Scientist: The target is an ASCH domain-containing protein from Planctomycetia: MDVFRFAKIPMRANDPTRRYRIVRGEEDVTVGRLEIGGDVPDGDSVVLTVDCRAVLAETERESVLSTARRFLDELVAGWGHQVAEVPGAREWAPQPDGVHRMRIEYQVVCANL

The starting minibinder is: MTEEEYEALADRFFEESKEEYKEEVRKRGGTVAYDPSKGYFEAENPIFDQLFDRLWERFLKRNQ

Modelled complex:
Amino acid sequence: MDVFRFAKIPMRANDPTRRYRIVRGEEDVTVGRLEIGGDVPDGDSVVLTVDCRAVLAETERESVLSTARRFLDELVAGWGHQVAEVPGAREWAPQPDGVHRMRIEYQVVCANL
Amino acid sequence: MTEEEYEALADRFFEESKEEYKEEVRKRGGTVAYDPSKGYFEAENPIFDQLFDRLWERFLKRNQ
Repeated sequence: MDVFRFAKIPMRANDPTRRYRIVRGEEDVTVGRLEIGGDVPDGDSVVLTVDCRAVLAETERESVLSTARRFLDELVAGWGHQVAEVPGAREWAPQPDGVHRMRIEYQVVCANL
Repeated sequence: MTEEEYEALADRFFEESKEEYKEEVRKRGGTVAYDPSKGYFEAENPIFDQLFDRLWERFLKRNQ
């Protein structure tokens, strides 16, 4: 199974959305985008948006999503936070140009323990 | 700032900060793949996300 990594895109002014290119394995080929919306240090919620290019098979898209969730967990832990998924449909939505998009909402849970 | 200004600053940031970012990641036990033609840094885990942001913010202040 291919290893997916996330390459950070520099933050834009007045935009708390964190953006990353999704890169497949050692090929160094951009195969999608990851966005983590919301103010991760200070906000009540975050939105994970994963865009996968058509070159990725369904099983690869699921691997990207699993990797992105682990990435999110580790990211918010850096500020002492955890996330809980807000229930909703988990469906890959086709976009123009054949991109497949997954959008998942999370509530930020501040662990005081 | 305009999109073109942002892209130019980002390109300069990547070129000027690549060795410092690589070294700081390596000190913390990570690895960095960098391809100059692609203009990005990679890290194994998101704790380096904050490092990236600190370097980027410092760069912006020095180039305001």

All structures and binding effects here are computer predictions, not laboratory measurements.

Do the binder swaps Ser17→Lys, Tyr40→Ser and Gln50→Asp weaken the interaction?

Colleague: Yes, the predicted interaction weakens, so the start remains our working design. Tyr40, on the binder's second strand, lies against target Ala7 and Arg21, which serine hardly reaches. In the second helix, Asp50 loses glutamine's contact with target Trp79. Either loss could matter, while position 17 has no lasting contact in either form.

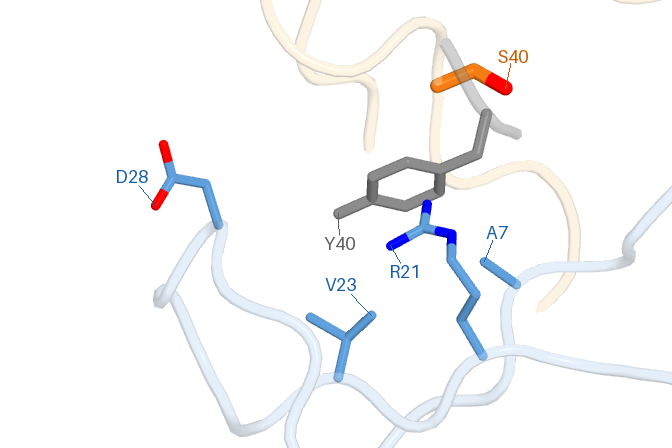
Tyr40→Ser near target Ala7, Arg21, Val23 and Asp28, with the old side chain gray, the new one orange and target residues blue. The close-ups each come from a single predicted structure, whose polar contacts are dashed; the text counts only contacts that most of the models share.

Scientist: Is a design with Phe41→Met, Gln50→Arg and Phe52→Ser likely to gain or lose affinity?

Colleague: It is predicted to lose affinity and is set aside. The binder sits differently, with Met41 against target Phe4 and Arg50 off target Trp79. Phe52, in the second helix, covers target Lys8 and Pro10, whereas serine keeps only Lys8, probably giving up useful nonpolar contact.

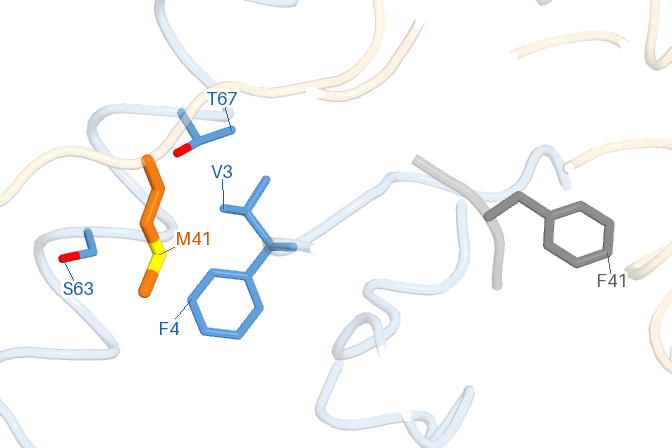
Phe41→Met near target Val3 and Phe4, with the old binder overlaid on the new pose.

Scientist: Do Phe13→Arg, Asp35→Asn and Trp56→Tyr improve complementarity?

Colleague: No, predicted binding is far worse, and we keep none of them. Binder Trp56 rests on target Pro10 and Met11 and hydrogen-bonds to the Met11 backbone. Tyrosine may not reproduce that geometry, and Arg13 puts a charge near the same proline. With no reliable placement for this design, both ideas are conjecture.

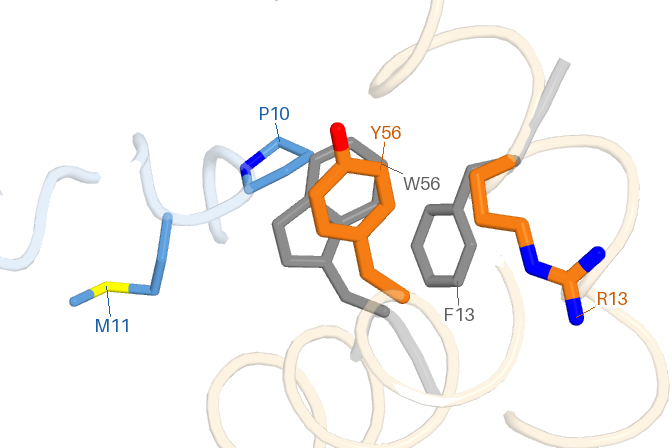
Trp56→Tyr and Phe13→Arg, overlaid on the earlier pose beside target Pro10 and Met11.

Scientist: Would Glu3→Arg, Tyr40→Glu and Glu42→Ala outcompete the working design?

Colleague: Plausibly not; they look evenly matched in the predictions, so the working design stays. The binder loses salt bridges from Glu3 to target Arg12 and from Glu42 to target Arg5. In exchange, Glu40 pairs with target Arg21, while Ala42 touches target Ala7 and removes a negative charge beside target Asp28. These effects may cancel.

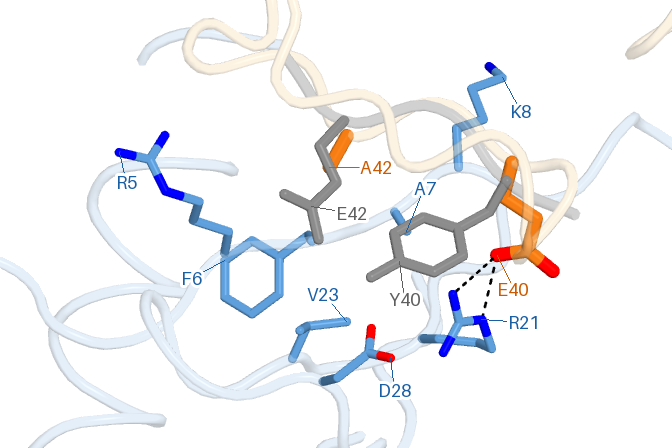
Tyr40→Glu and Glu42→Ala among target Arg5, Ala7, Arg21 and Asp28.

Scientist: Do Tyr40→Asp, Pro46→Lys and Asp53→Thr weaken the interaction?

Colleague: Yes, the modelled interaction is weaker, and the swaps are dropped. In the working design, Pro46 nestles against target Phe71, Glu74 and Leu75, and Asp53 pairs with target Lys8 and Arg18. Here the binder shifts and none of the three new residues holds a contact, so the blame cannot be divided.

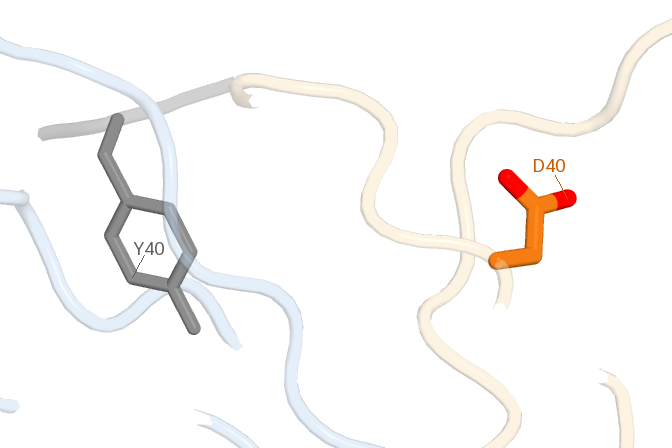
Tyr40→Asp, with the old binder overlaid on the new pose and no target residue near enough to draw.

Scientist: Should Tyr40→Ile, Pro46→Thr and Phe52→Asp raise or lower affinity?

Colleague: Expected affinity falls, so we pass on them. The binding arrangement changes again: Ile40 and Thr46 lose their hold, and Asp52 reaches target Lys8 but not Pro10. An acid might seem a good neighbour for lysine, but it cannot offer proline the broad nonpolar face that phenylalanine does.

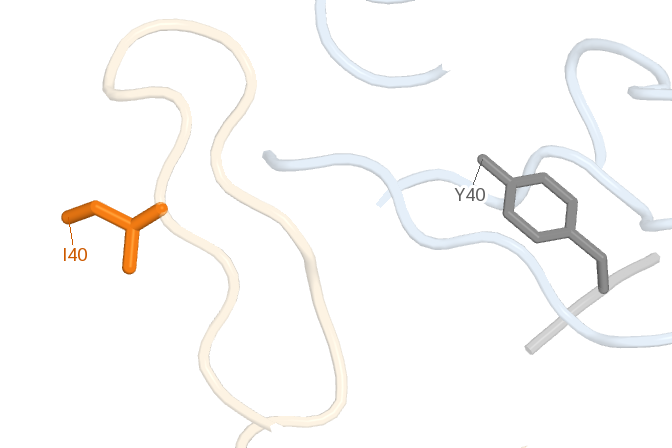
Tyr40→Ile, with the old binder superposed on the new pose and no target residue within drawing range.

Scientist: Do Tyr6→Phe, Phe13→Asp and Lys38→Arg make a better fit?

Colleague: No, computed binding worsens sharply, and they are discarded. Tyr6, on the binder's first helix, leans on target Pro10 and Arg12 and hydrogen-bonds to the Pro10 backbone. Phenylalanine lacks the hydroxyl for that bond, and Asp13 brings charge toward the proline. Either could hurt, though no trustworthy complex emerges to check.

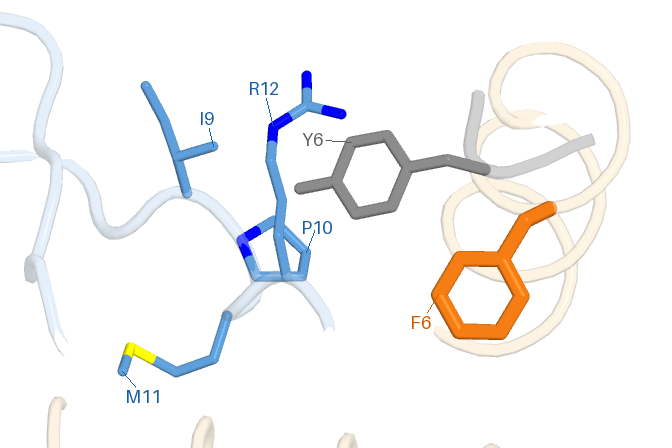
Tyr6→Phe, overlaid on the earlier pose beside target Ile9, Pro10, Met11 and Arg12.

Scientist: Would Glu42→Gln with Phe52→Glu outcompete the working design?

Colleague: No, that pair is predicted to lose heavily and is not kept. Its placement is uncertain. Since an earlier design gives up Glu42 and holds level, I suspect the charge replacing the binder's Phe52 ring over target Pro10, although neither swap is isolated.

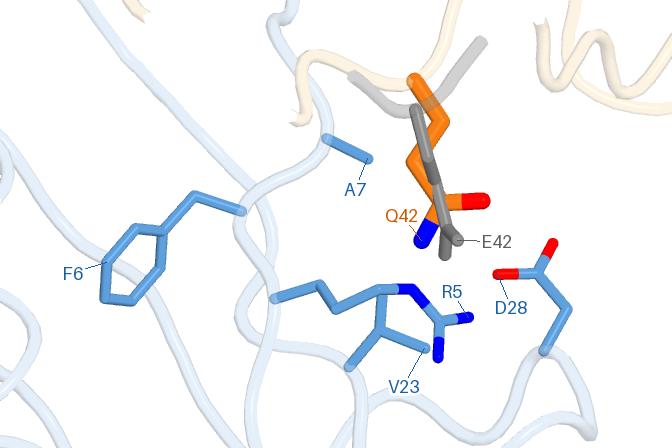
Glu42→Gln near target Arg5, Ala7, Val23 and Asp28.

Scientist: Do Glu3→Leu, Phe13→Tyr and Trp56→Ala loosen the interaction?

Colleague: Yes, greatly in the prediction, so the working design stands. Leucine cannot form the salt bridge to target Arg12. Alanine has neither tryptophan's surface for target Pro10 and Met11 nor its ring NH for hydrogen bonding. Those are plausible costs, but the new contacts cannot be read with confidence.

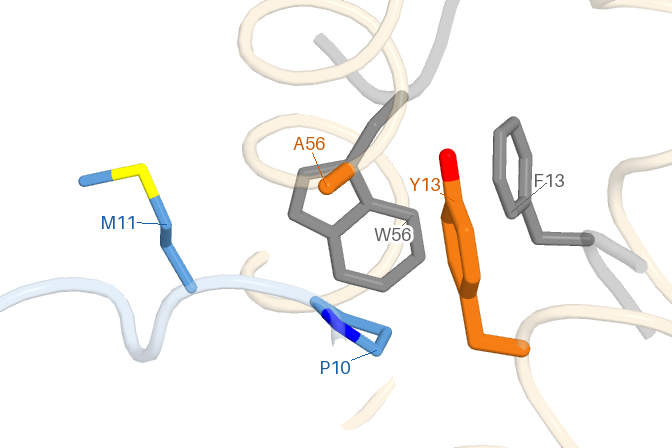
Trp56→Ala and Phe13→Tyr beside target Pro10 and Met11.

Scientist: Is affinity likely to rise or fall with Phe14→Trp, Glu42→Pro and Phe52→Glu?

Colleague: Predicted affinity falls steeply, and nothing carries forward. Binder Phe14 and Phe52 both touch target Pro10, and this design enlarges one and charges the other. Proline also lacks a backbone NH and may distort the binder's second strand. There is no dependable structure to separate these possibilities.

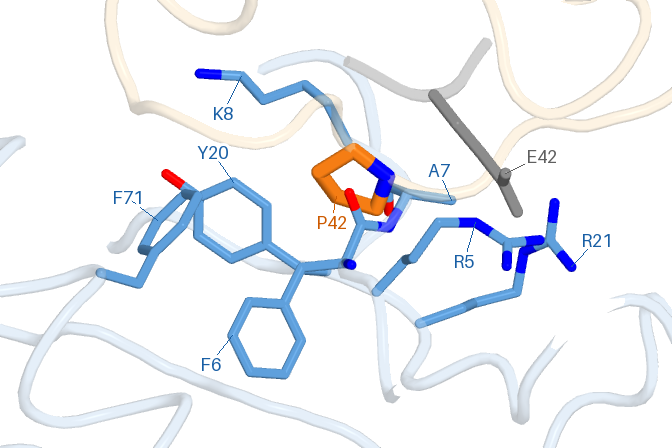
Glu42→Pro, overlaid on the earlier pose near target Arg5, Phe6 and Ala7.

Scientist: Do Lys38→Val, Pro46→Trp and Asp53→Ile improve complementarity?

Colleague: No, modelled binding is much worse, so we leave them behind. The binder finds no convincing position. Tryptophan may be too bulky where proline meets the target's helical Phe71, Glu74 and Leu75, and isoleucine cannot replace aspartate's salt bridges to target Lys8 and Arg18.

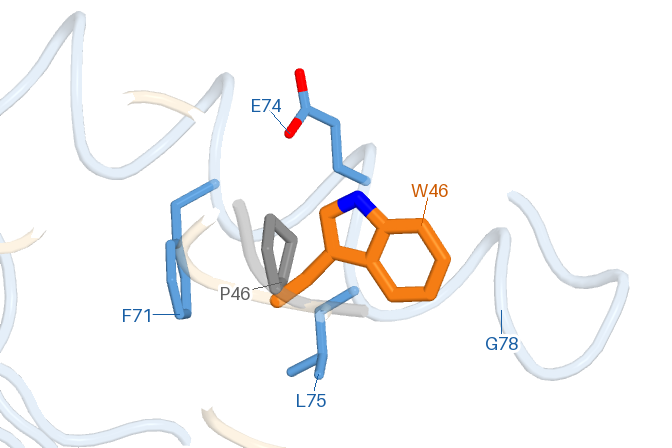
Pro46→Trp, overlaid on the earlier pose against target Phe71, Glu74, Leu75 and Gly78.

Scientist: Would Gln50→Leu with Phe52→Trp beat the working design to the target?

Colleague: No, it is expected to lose by a wide margin and is set aside. Gln50 normally meets target Trp79, and Phe52 meets target Lys8 and Pro10. Both replacements offer nonpolar surface, yet the complex becomes uncertain, suggesting that shape matters at one or both sites.

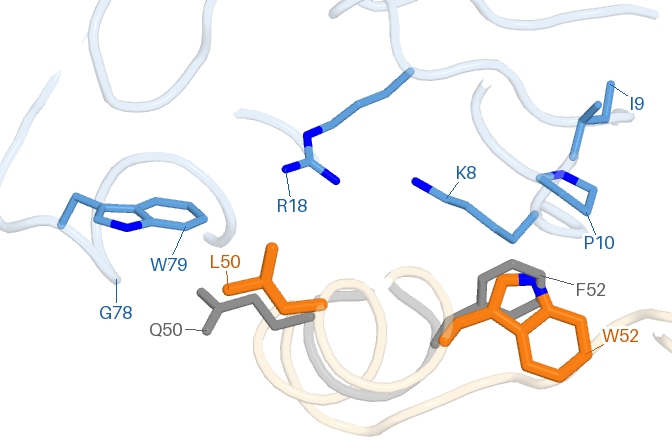
Phe52→Trp and Gln50→Leu near target Lys8, Pro10 and Trp79.

Scientist: Do Glu42→Tyr and Asn45→Ser weaken the interaction?

Colleague: No, the predicted interaction tightens, and both join the working design. Glu42 pairs with target Arg5 but sits near the like charge of Asp28. Tyrosine instead hydrogen-bonds to that aspartate and spreads over target Arg5, Ala7 and Val23. In the binder's loop, Ser45 hydrogen-bonds to target Glu74, which asparagine only grazes. Binder Tyr40 also gains a bond to the backbone of target Asp28. Either swap or both could be responsible.

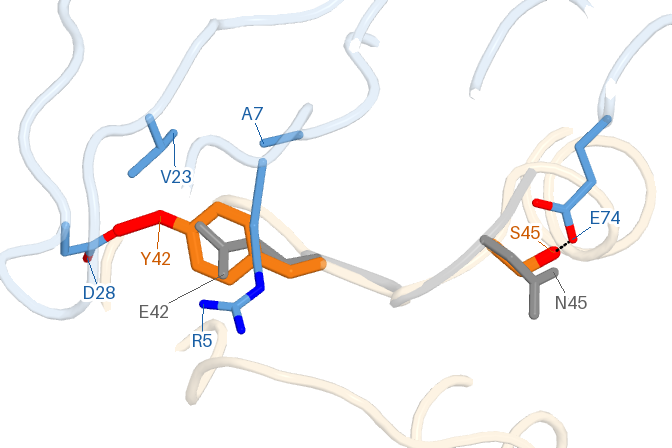
Glu42→Tyr and Asn45→Ser with target Arg5, Ala7, Val23, Asp28 and Glu74.

Scientist: Would adding Glu7→Trp, Phe41→Ile and Asp49→Trp gain or lose affinity?

Colleague: A large loss is predicted, so they stay out. Binder Glu7 and Phe41 only brush the target, but Asp49 forms salt bridges with target Lys8 and Arg18 and a hydrogen bond with target Tyr20. A bulky neutral ring probably disrupts that network, though the resulting arrangement is unresolved.

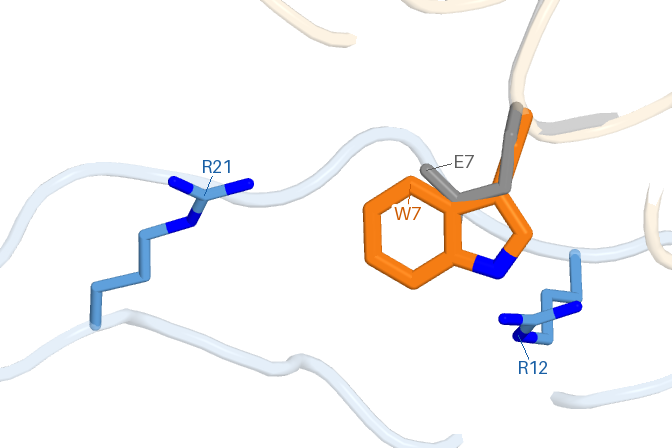
Glu7→Trp, overlaid on the earlier pose near target Arg12 and Arg21.

Scientist: Do Ala33→Tyr, Tyr34→Ser and Ser37→Lys improve the fit?

Colleague: Yes, computed binding improves greatly, and all three are carried forward. On the binder's first strand, Tyr33 lies against target Arg5, which alanine scarcely reaches; aromatic rings suit arginine's flat, charged end. Ser34 just skims target Asp28, and Lys37 has no stable partner. Meanwhile, binder Lys38 loses its contact with target Asp28, Tyr40 its bond to that residue's backbone, and Asp49 its salt bridge to target Lys8. Tyr33 is a plausible contributor, but the contacts do not fully explain so large a gain.

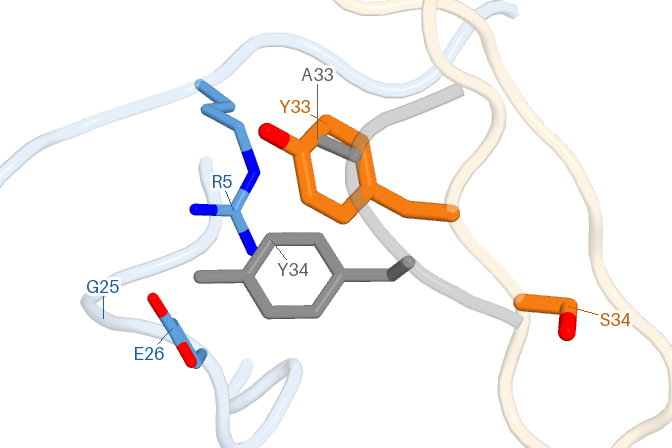
Ala33→Tyr and Tyr34→Ser near target Arg5, Gly25 and Glu26.

Scientist: Would Arg26→Glu, Asp35→Ser and Lys38→Glu outcompete this working design?

Colleague: Yes, plausibly, going by the predictions, and this becomes the working design. Ser35 removes a negative charge beside target Asp28, probably easing repulsion. Glu38 hydrogen-bonds from the binder's loop to target Thr30, where lysine has no regular contact. Binder position 26 engages nothing on the target before or after.

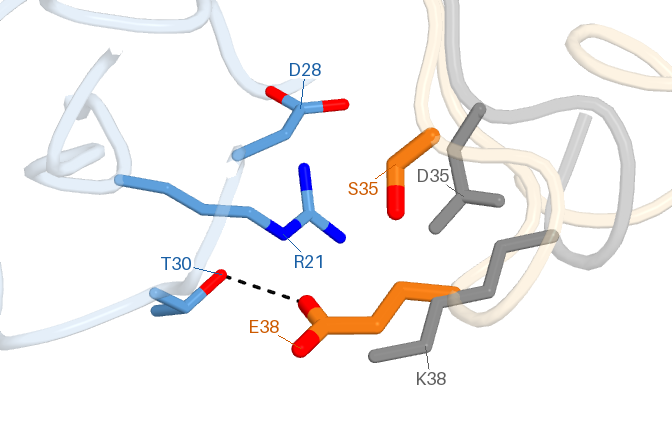
Lys38→Glu and Asp35→Ser near target Arg21, Asp28 and Thr30.

Scientist: Do Phe14→Val, Ala43→Gln and Phe52→Leu weaken the interaction?

Colleague: Yes, predicted binding is far weaker, so they are dropped. The smaller Val14 and Leu52 both lose target Pro10, although binder Ala10 and Phe13 now touch it. Binder Glu38 loses its bond to target Thr30, and Asp49 its packing against target Tyr20. New hydrogen bonds, from Gln43's backbone to that of target Phe6 and from Ser35 to target Asp28, apparently cannot compensate.

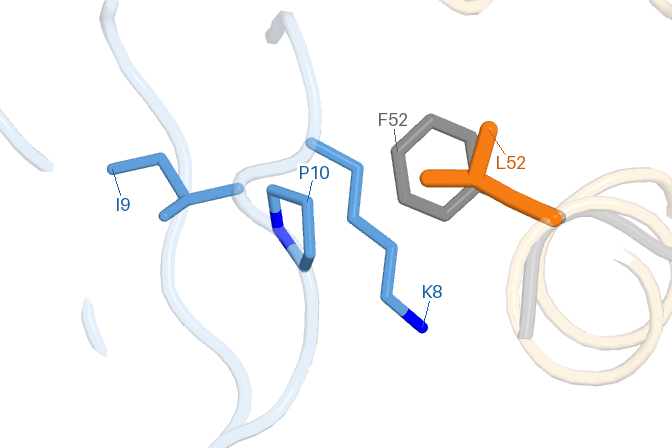
Phe52→Leu beside target Lys8, Ile9 and Pro10.

Scientist: Which design comes out best overall?

Colleague: The one carrying Arg26→Glu, Ala33→Tyr, Tyr34→Ser, Asp35→Ser, Ser37→Lys, Lys38→Glu, Glu42→Tyr and Asn45→Ser. It is predicted to bind far better than the start, with a confidently modelled interface: MTEEEYEALADRFFEESKEEYKEEVEKRGGTVYSSPKEGYFYAESPIFDQLFDRLWERFLKRNQ

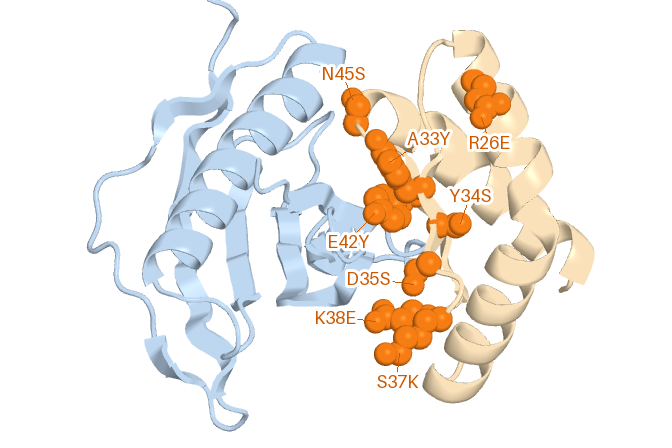
The whole final complex, with the target pale blue, the binder pale orange and side chains that differ from the start as orange spheres.

Scientist: What does this target want from a binder?

Colleague: The predictions favor aromatic side chains around target Pro10: binder Tyr6, Phe14, Phe52 and Trp56, with the tyrosine and tryptophan also bonding to the target's backbone. They favor acids at binder positions 49 and 53, facing target Lys8 and Arg18, along with compact Pro46 against the target's helix and Gln50 beside target Trp79.

The predicted gains come around the binder's strands and loops, with tyrosines at 33 and 42 against target Arg5, a neutral residue at 35 near target Asp28, and hydrogen bonds from Glu38 and Ser45 to target Thr30 and Glu74. Binder position 40 seems to need contact with target Arg21, which tyrosine or glutamate supplies.

They argue against acids crowding target Asp28, bulky replacements at binder 46 or 49, and disturbing the aromatic cluster. Every design replacing Phe52 fares worse, even with leucine or tryptophan. Because the swaps always come in groups, each preference for a single position remains an inference.